# A nanobody interface with a Fis family transcriptional regulator

A surface that mixes aliphatic side chains with exposed backbone and polar groups poses a double problem. A binder has to shield the hydrocarbon from water while replacing the hydrogen bonds of any polar atoms it buries. Here that surface belongs to a Fis family transcriptional regulator from Glaciecola, and the binder is a nanobody. All structures and binding effects described here are computed, not measured.

Target sequence: MNKTVKKLESNLVRALTVACEQAKLEVSGFEWLTHTAEYSNFPKSLLIRCIFDDDASLHKAKDSAHDLTIIRCIHKALLNAGILLQNPKKHVLFDTEQACEREHEGNWKKRIQTRH

Starting nanobody: AVQLQASGGGFVQPGGSLRLSCAASGFTDNDYAMGWFRQAPGKEREFVSAIWMSDGTTYYADSVKGRFTISRDNSKNTVYLQMNSLRAEDTATYYCAAARKLSNGYYFEAYWGQGTQVTVSS

Computed backbone of the complex, before any changes:
């Protein structure tokens, strides 16, 4: 990984950490997030997976538009880090620990690879 | 090398207006973006506004929508930020930044201008 990509990834991780901490304060049931990116096709390739503890919590968040709250936290943090996305909503996916346990026995590495 | 020169800061009372400008040199076409960021003492840098130089698409932080307007003059590689209805919380050092196009977006890291101070106080 060259120096420019390492700096971009470091800034991205810092921004997403800020977004994650803010979203955890505002949205019940939201636990953590992770990202994947191919830096030869950035920022288009950026995917951010926002993980809730269970399906019910995610469903409740979508019913109350708190999923949009998480997207706004992410968008604001990325903008502040100098990353401008044309359509932030297309870069955010939602999932649950419950679904990962049910479908992949809790193996997030496997689940993330199969849901690209 | 890309160079950015920002100007137009100053002191203004609440409710007043200021116009910032930022001229870029070193770009050979309009396939880049320019933007404004600001930082108040003791706070993290925050995004204010950006514009695509190629087609004029604009973006605004929620805190400035309806009060600030970004515009461009491609013949001068210059952007302007018209700041109306200024408030005390708009007090900050304003930085102009530029970014070359990436896949469906921009990253404002490599090209930053000197800051210009905006102070809003009675």
């Amino acid at each position: 990984m060259n120096k420019t990509v390492k700096k971009l990834e470091s800034n991205l991780v810092r921004a997403l950490t800020v977004a994650c901490e803010q979203a955890k304060l505002e949205v019940s049931g939201f636990e953590w997030l992770t990202h994947t990116a191919e830096y030869s096709n950035f920022p288009k390739s950026l995917l951010i997976r926002c993980i809730f503890d269970d399906d019910a919590s995610l469903h409740k968040a979508k019913d109350s538009a708190h999923d949009l709250t998480i997207i706004r936290c992410i968008h604001k943090a990325l903008l502040n880090a100098g990353i401008l996305l044309q359509n932030p909503k297309k870069h955010v996916l939602f999932d649950t620990e419950q679904a990962c346990e049910r479908e992949h026995e809790g193996n997030w590495k496997k689940r993330i690879q199969t849901r690209h | 090398a890309v160079q950015l020169q920002a100007s137009g800061g100053g002191f203004v009372q609440p409710g007043g207006s200021l116009r910032l400008s930022c001229a870029a040199s070193g770009f050979t076409d309009n396939d880049y973006a320019m933007g404004w960021f600001r930082q108040a003492p003791g706070k993290e840098r925050e995004f204010v506004s950006a514009i695509w130089m190629s087609d004029g698409t604009t973006y605004y932080a929620d805190s400035v929508k309806g009060r600030f307007t970004i515009s461009r003059d491609n013949s001068k590689n210059t952007v302007y930020l018209q700041m109306n209805s200024l408030r005390a919380e708009d007090t900050a050092t304003y930085y102009c930044a530029a970014a070359r196009k990436l896949s469906n977006g921009y990253y404002f890291e490599a090209y930053w201008g000197q800051g210009t101070q905006v102070t809003v106080s009675s």

Numbering runs sequentially along each chain and follows no antibody scheme. Each step alters the template, meaning the best design so far, and is judged against it.

## CDR3 and its CDR2 flank

Carrying Y59N and S103I, the complex of step 1 is predicted to be less stable than that of the template. Binder Tyr59, in CDR2, rests on target Leu84, while binder Ser103, in CDR3, hydrogen-bonds to target Asn41 and pairs its backbone with Phe42 and Lys44. The variant cannot be placed reliably, so the lost ring and the lost serine hydroxyl are both possible causes.

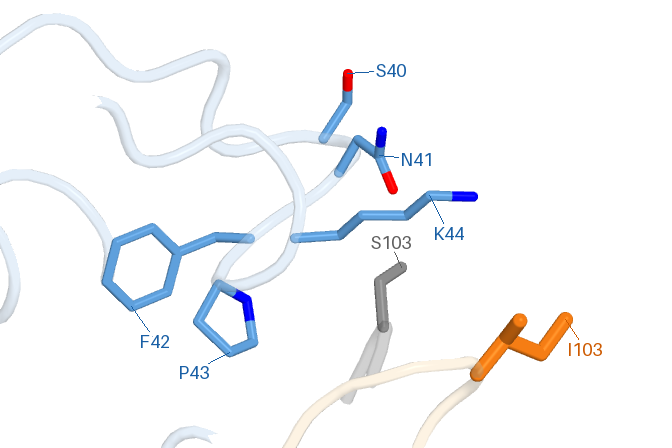
S103I is laid onto the template's pose near target Asn41, Phe42 and Lys44, with the old side chain gray, the new one orange and target residues blue. Each close-up shows one of several predicted models, with close polar atoms joined by dashes; the text follows the consensus of the predictions, so the two can differ.

Step 2, N104Q with G105A, gives a predicted loss of affinity. Binder Asn104 lies against target Lys44, and binder Gly105 grazes target Pro43 and Leu84. Both changes add bulk that may strain the loop, but no dependable pose confirms this.

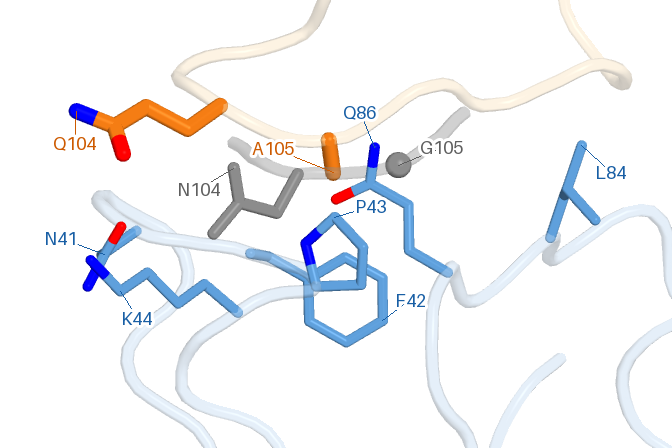
N104Q and G105A are overlaid on the template's pose beside target Pro43, Lys44 and Leu84.

For F108Y with E109H, step 3, computed binding is lower. Binder Phe108 pairs its backbone with target Gly82 and covers Gly82 and Leu84, while binder Glu109 leans on target Lys7. The new geometry is uncertain, though a hydroxyl may be costly to bury on such a nonpolar patch.

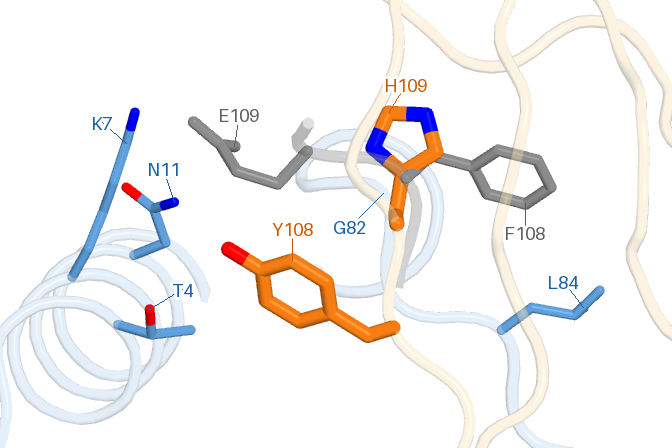
F108Y and E109H are overlaid on the template's pose near target Lys7, Gly82 and Leu84.

In step 4, W52L and F108H reduce predicted binding. The template sets Trp52 of CDR2 against target Gln86. Leucine offers less surface there, and histidine brings a polar ring toward target Leu84, but with the complex unresolved neither can be singled out.

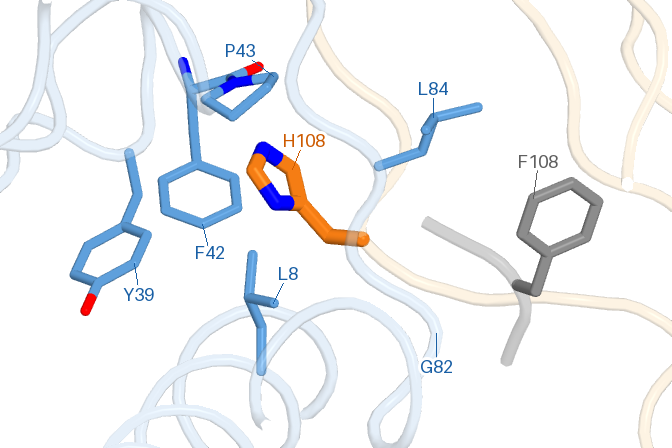
F108H is overlaid on the template's pose near target Pro43, Gly82 and Leu84.

Under S103E and E109H, step 5, modelled affinity moves downward. A longer, charged side chain replaces the serine bonded to target Asn41, and the acid beside target Lys7 disappears. No trustworthy pose shows which matters more.

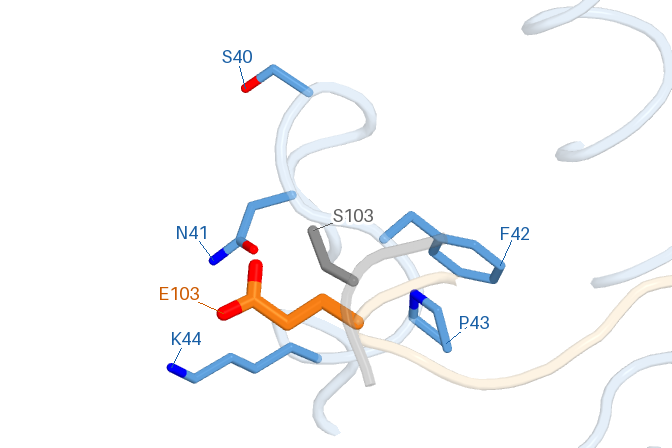
S103E is overlaid on the template's pose beside target Asn41 and Lys44.

## The CDR3 tyrosines between helix and strand

With S103G and Y107L, step 6, the modelled complex appears less stable. Binder Tyr107 nestles against target Leu8, Gly82 and Ile83 and hydrogen-bonds to Asn11. Leucine's side chain cannot form that bond, and glycine may loosen the loop, although the variant's placement is unclear.

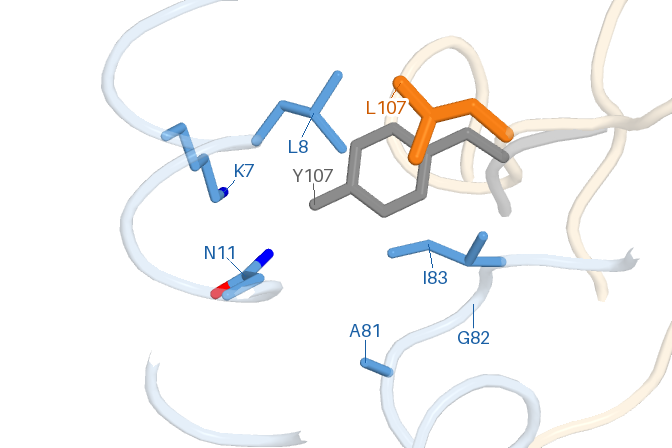
Y107L is shown among target Leu8, Asn11, Gly82 and Ile83.

Step 7, W52M with Y106E, brings a predicted affinity loss. Binder Tyr106 meets target Leu84 through both packing and a backbone hydrogen bond. Glutamate is plausibly a poor neighbour for leucine, but the indole on target Gln86 also goes, and no clear binding mode emerges.

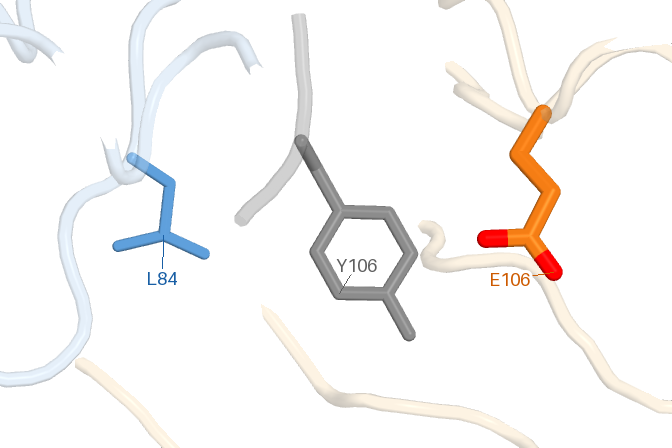
Y106E is overlaid on the template's pose next to target Leu84.

For Y107L with E109F, step 8, expected binding is lower. The binder again gives up the ring and hydroxyl that engage target Leu8 and Asn11, while a phenyl group replaces the acid near target Lys7. The structure is too uncertain to separate these effects.

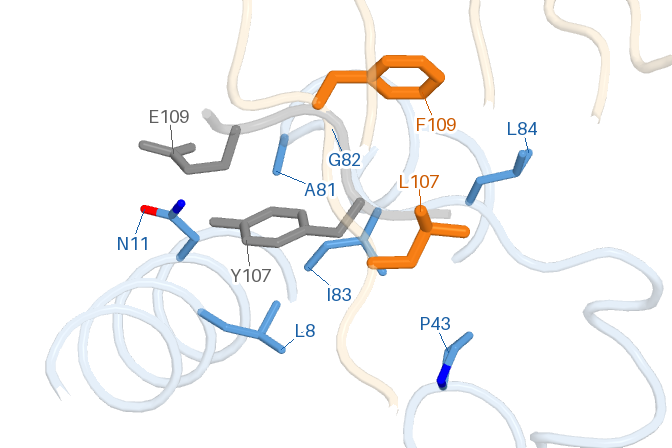
Y107L and E109F are shown with target Leu8, Asn11, Gly82 and Leu84.

In step 9, S103V and Y107H weaken computed binding. Valine has no hydroxyl to offer target Asn41, and histidine presents less nonpolar surface than tyrosine to target Leu8 and Ile83. Both explanations are inferred from the template, since the variant has no well-defined pose.

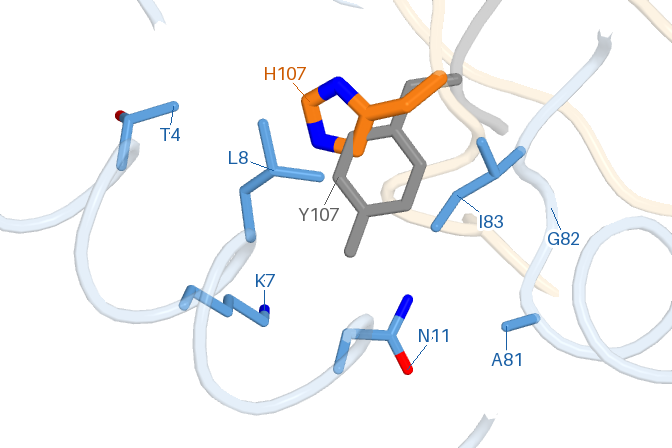
Y107H is shown with target Leu8, Asn11 and Ile83.

## Around target Pro43, Leu84 and Gln86

Under G105D and Y106W, step 10, predicted affinity falls. Aspartate introduces charge where glycine skims target Pro43 and Leu84, and tryptophan enlarges the ring on that same leucine. Crowding is plausible, but the new contacts cannot be established. The starting design remains the template.

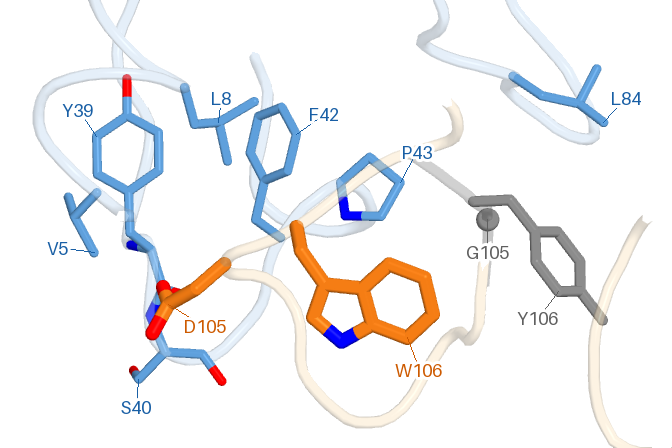
G105D and Y106W are overlaid on the template's pose near target Pro43 and Leu84.

Carrying W52L and Y59F, the complex of step 11 is predicted to be far more stable. Binder Leu52 only brushes target Gln86, where tryptophan lay firmly, and binder Phe59 keeps the contact with target Leu84. In CDR3, Ser103 gains a hydrogen bond to the backbone of target Phe42, and Tyr106 reaches target Gln86.

A purely nonpolar ring may suit target Leu84, consistent with the setback involving asparagine in step 1. However, neither change is tested alone, and W52L also appears in the unfavorable step 4. Both enter the template.

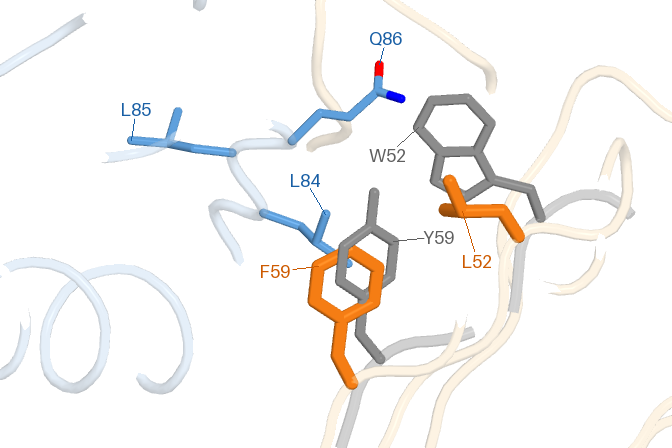
Y59F and W52L are shown against target Leu84, Leu85 and Gln86.

Step 12, K101R with G105Q, gives a large predicted loss of affinity. Binder Arg101 lacks lysine's faint contact with target Gln86, while binder Gln105 presses on target Pro43. Binder Leu102 loses its own contact with that proline, and Ser103 loses hydrogen bonds to target Asn41 and Phe42. The glutamine may be wedging the loop away, and added packing by binder Phe47, Ala50 and Phe59 does not compensate.

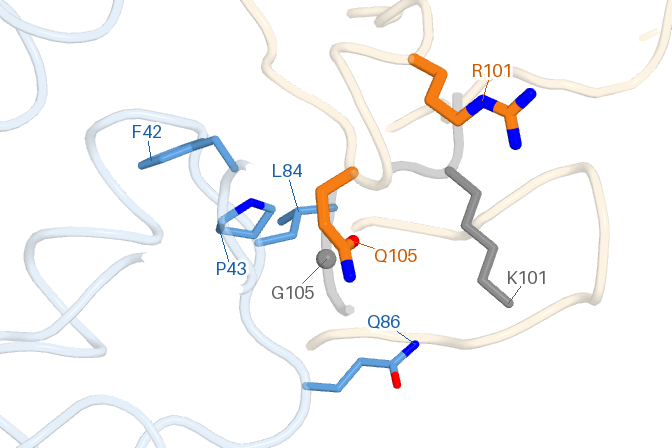
G105Q and K101R are shown with target Pro43, Leu84 and Gln86.

## CDR3 along the target strand

For S103Y with Y106V, step 13, modelled binding is much lower. The pose shifts, and binder Tyr103 lies on target Val5, giving up serine's bonds to Asn41, Phe42 and Lys44. Binder Val106 merely grazes target Gly82 and Ile83, without the backbone bond to Leu84. The loop seems to exchange well-aligned hydrogen bonds for scattered packing.

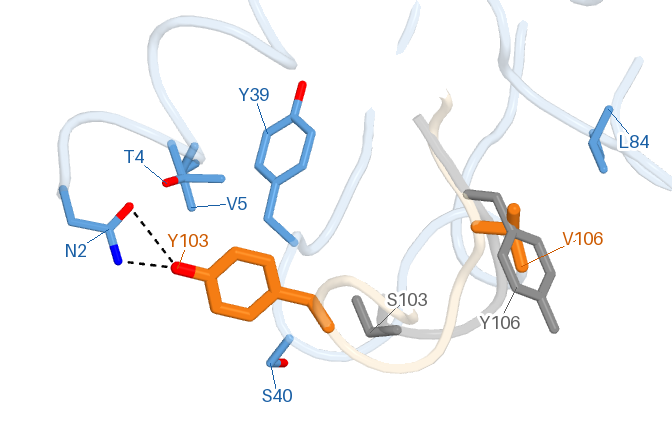
S103Y and Y106V are shown near target Val5 and Leu84, with the old binder laid onto the new pose.

In step 14, L52T and G105R sharply reduce predicted binding. Binder Thr52 loses leucine's light touch on target Gln86, and binder Arg105 settles on target Pro43. As in step 12, binder Leu102 leaves the proline and Ser103 loses hydrogen bonds, here to target Phe42 and Lys44. The repetition suggests that a long side chain at binder position 105 displaces its neighbours.

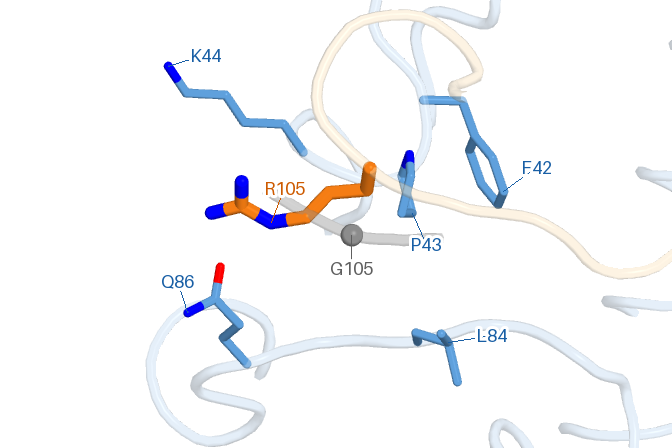
G105R is shown beside target Phe42, Pro43 and Lys44.

Under Y106I and E109F, step 15, computed affinity moves upward. The pose shifts as CDR3 changes register along the target. Binder Ile106 leaves tyrosine's place on target Leu84 for Pro43, Leu85 and His91. Where Glu109 only skimmed target Thr4 and Lys7, binder Phe109 covers target Gly82 and Leu84 and pairs with the Gly82 backbone, the former role of binder Phe108.

Binder Tyr107 and Gly105 now make backbone bonds to target Leu84 and Gln86, respectively. This pairing and the nonpolar packing apparently outweigh the loss of the hydrogen bonds from binder Ser103. E109F also occurs in the unfavorable step 8, so its value may depend on its neighbours. Both changes enter the template.

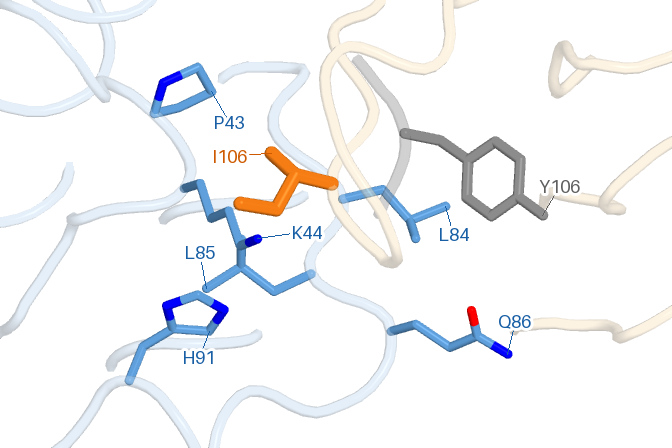
Y106I is shown with target Pro43, Leu85 and His91.

With G105A and F109G, step 16, the modelled complex appears far less stable. Glycine removes the ring covering target Gly82 and Leu84, and alanine may hinder the backbone conformation that pairs with target Gln86. No credible pose is available to divide the cost between them.

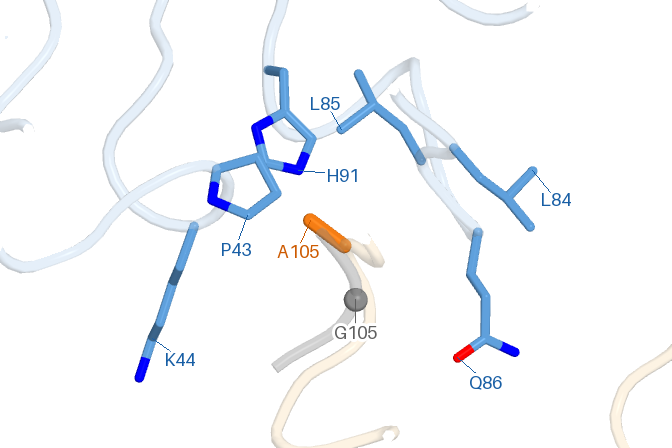
G105A is shown near target Pro43, Leu84 and Gln86.

Step 17, I106Y with F108R, yields a predicted affinity loss. Binder Tyr106 retains isoleucine's partners, adding contact with target Lys44 and a hydrogen bond to His91. Binder Phe108, however, spans target Thr4, Lys7, Leu8, Asn11, Gly82 and Ile83, of which arginine keeps only Leu8. Losing that broad aromatic contact probably costs more than the tyrosine returns, and the template stands.

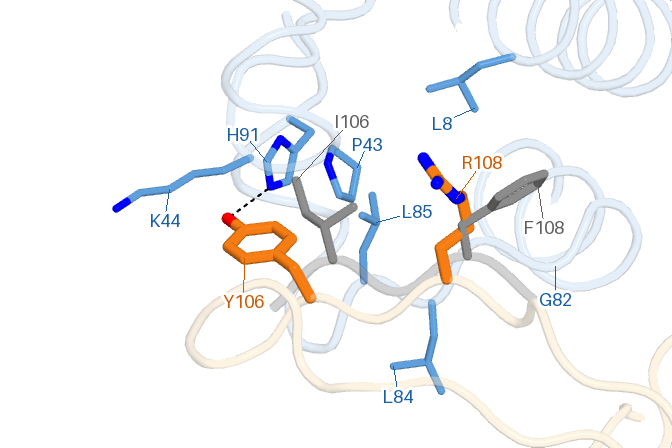
I106Y and F108R are shown with target Leu8, Pro43, Lys44 and His91.

## The interface as a whole

The best design is that of step 15, which carries W52L, Y59F, Y106I and E109F and is predicted to bind far better than the starting nanobody.

Its sequence: AVQLQASGGGFVQPGGSLRLSCAASGFTDNDYAMGWFRQAPGKEREFVSAILMSDGTTFYADSVKGRFTISRDNSKNTVYLQMNSLRAEDTATYYCAAARKLSNGIYFFAYWGQGTQVTVSS

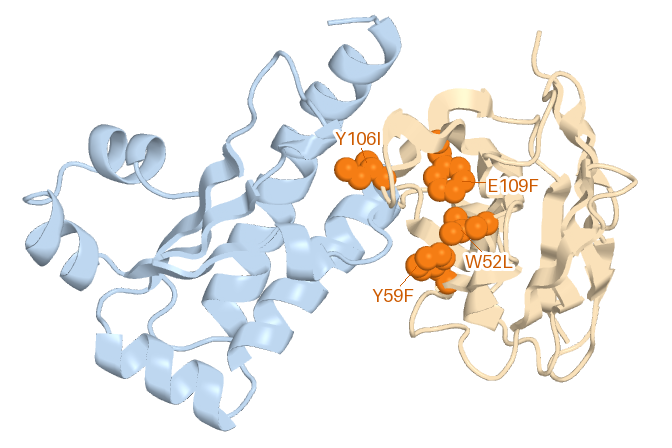
The final complex shows the target in pale blue and the binder in pale orange, with side chains that differ from the start as orange spheres.

The predictions favor a CDR3 that runs along the target strand, with binder Gly105, Tyr107 and Phe109 pairing backbone to backbone with target Gln86, Leu84 and Gly82. Hydrophobic side chains surround these bonds: isoleucine at 106 against target Pro43, Leu85 and His91, phenylalanine at 108 between helix and strand, and aromatic rings at 107 and 109 over target Leu84. In CDR2, Leu52 and Phe59 cover target Gln86, with Phe59 also on Leu84, while framework Phe37 and Phe47 meet target Gly82, Leu79 and Asn80.

The predictions disfavor variants that give binder position 105 a side chain, put polar or charged groups at 108, replace Tyr107, or strip the ring from 59 or 109. Because the changes come in pairs, these preferences are inferences, and because the loop can change register, each is best judged by the target surface that the side chain ends up facing.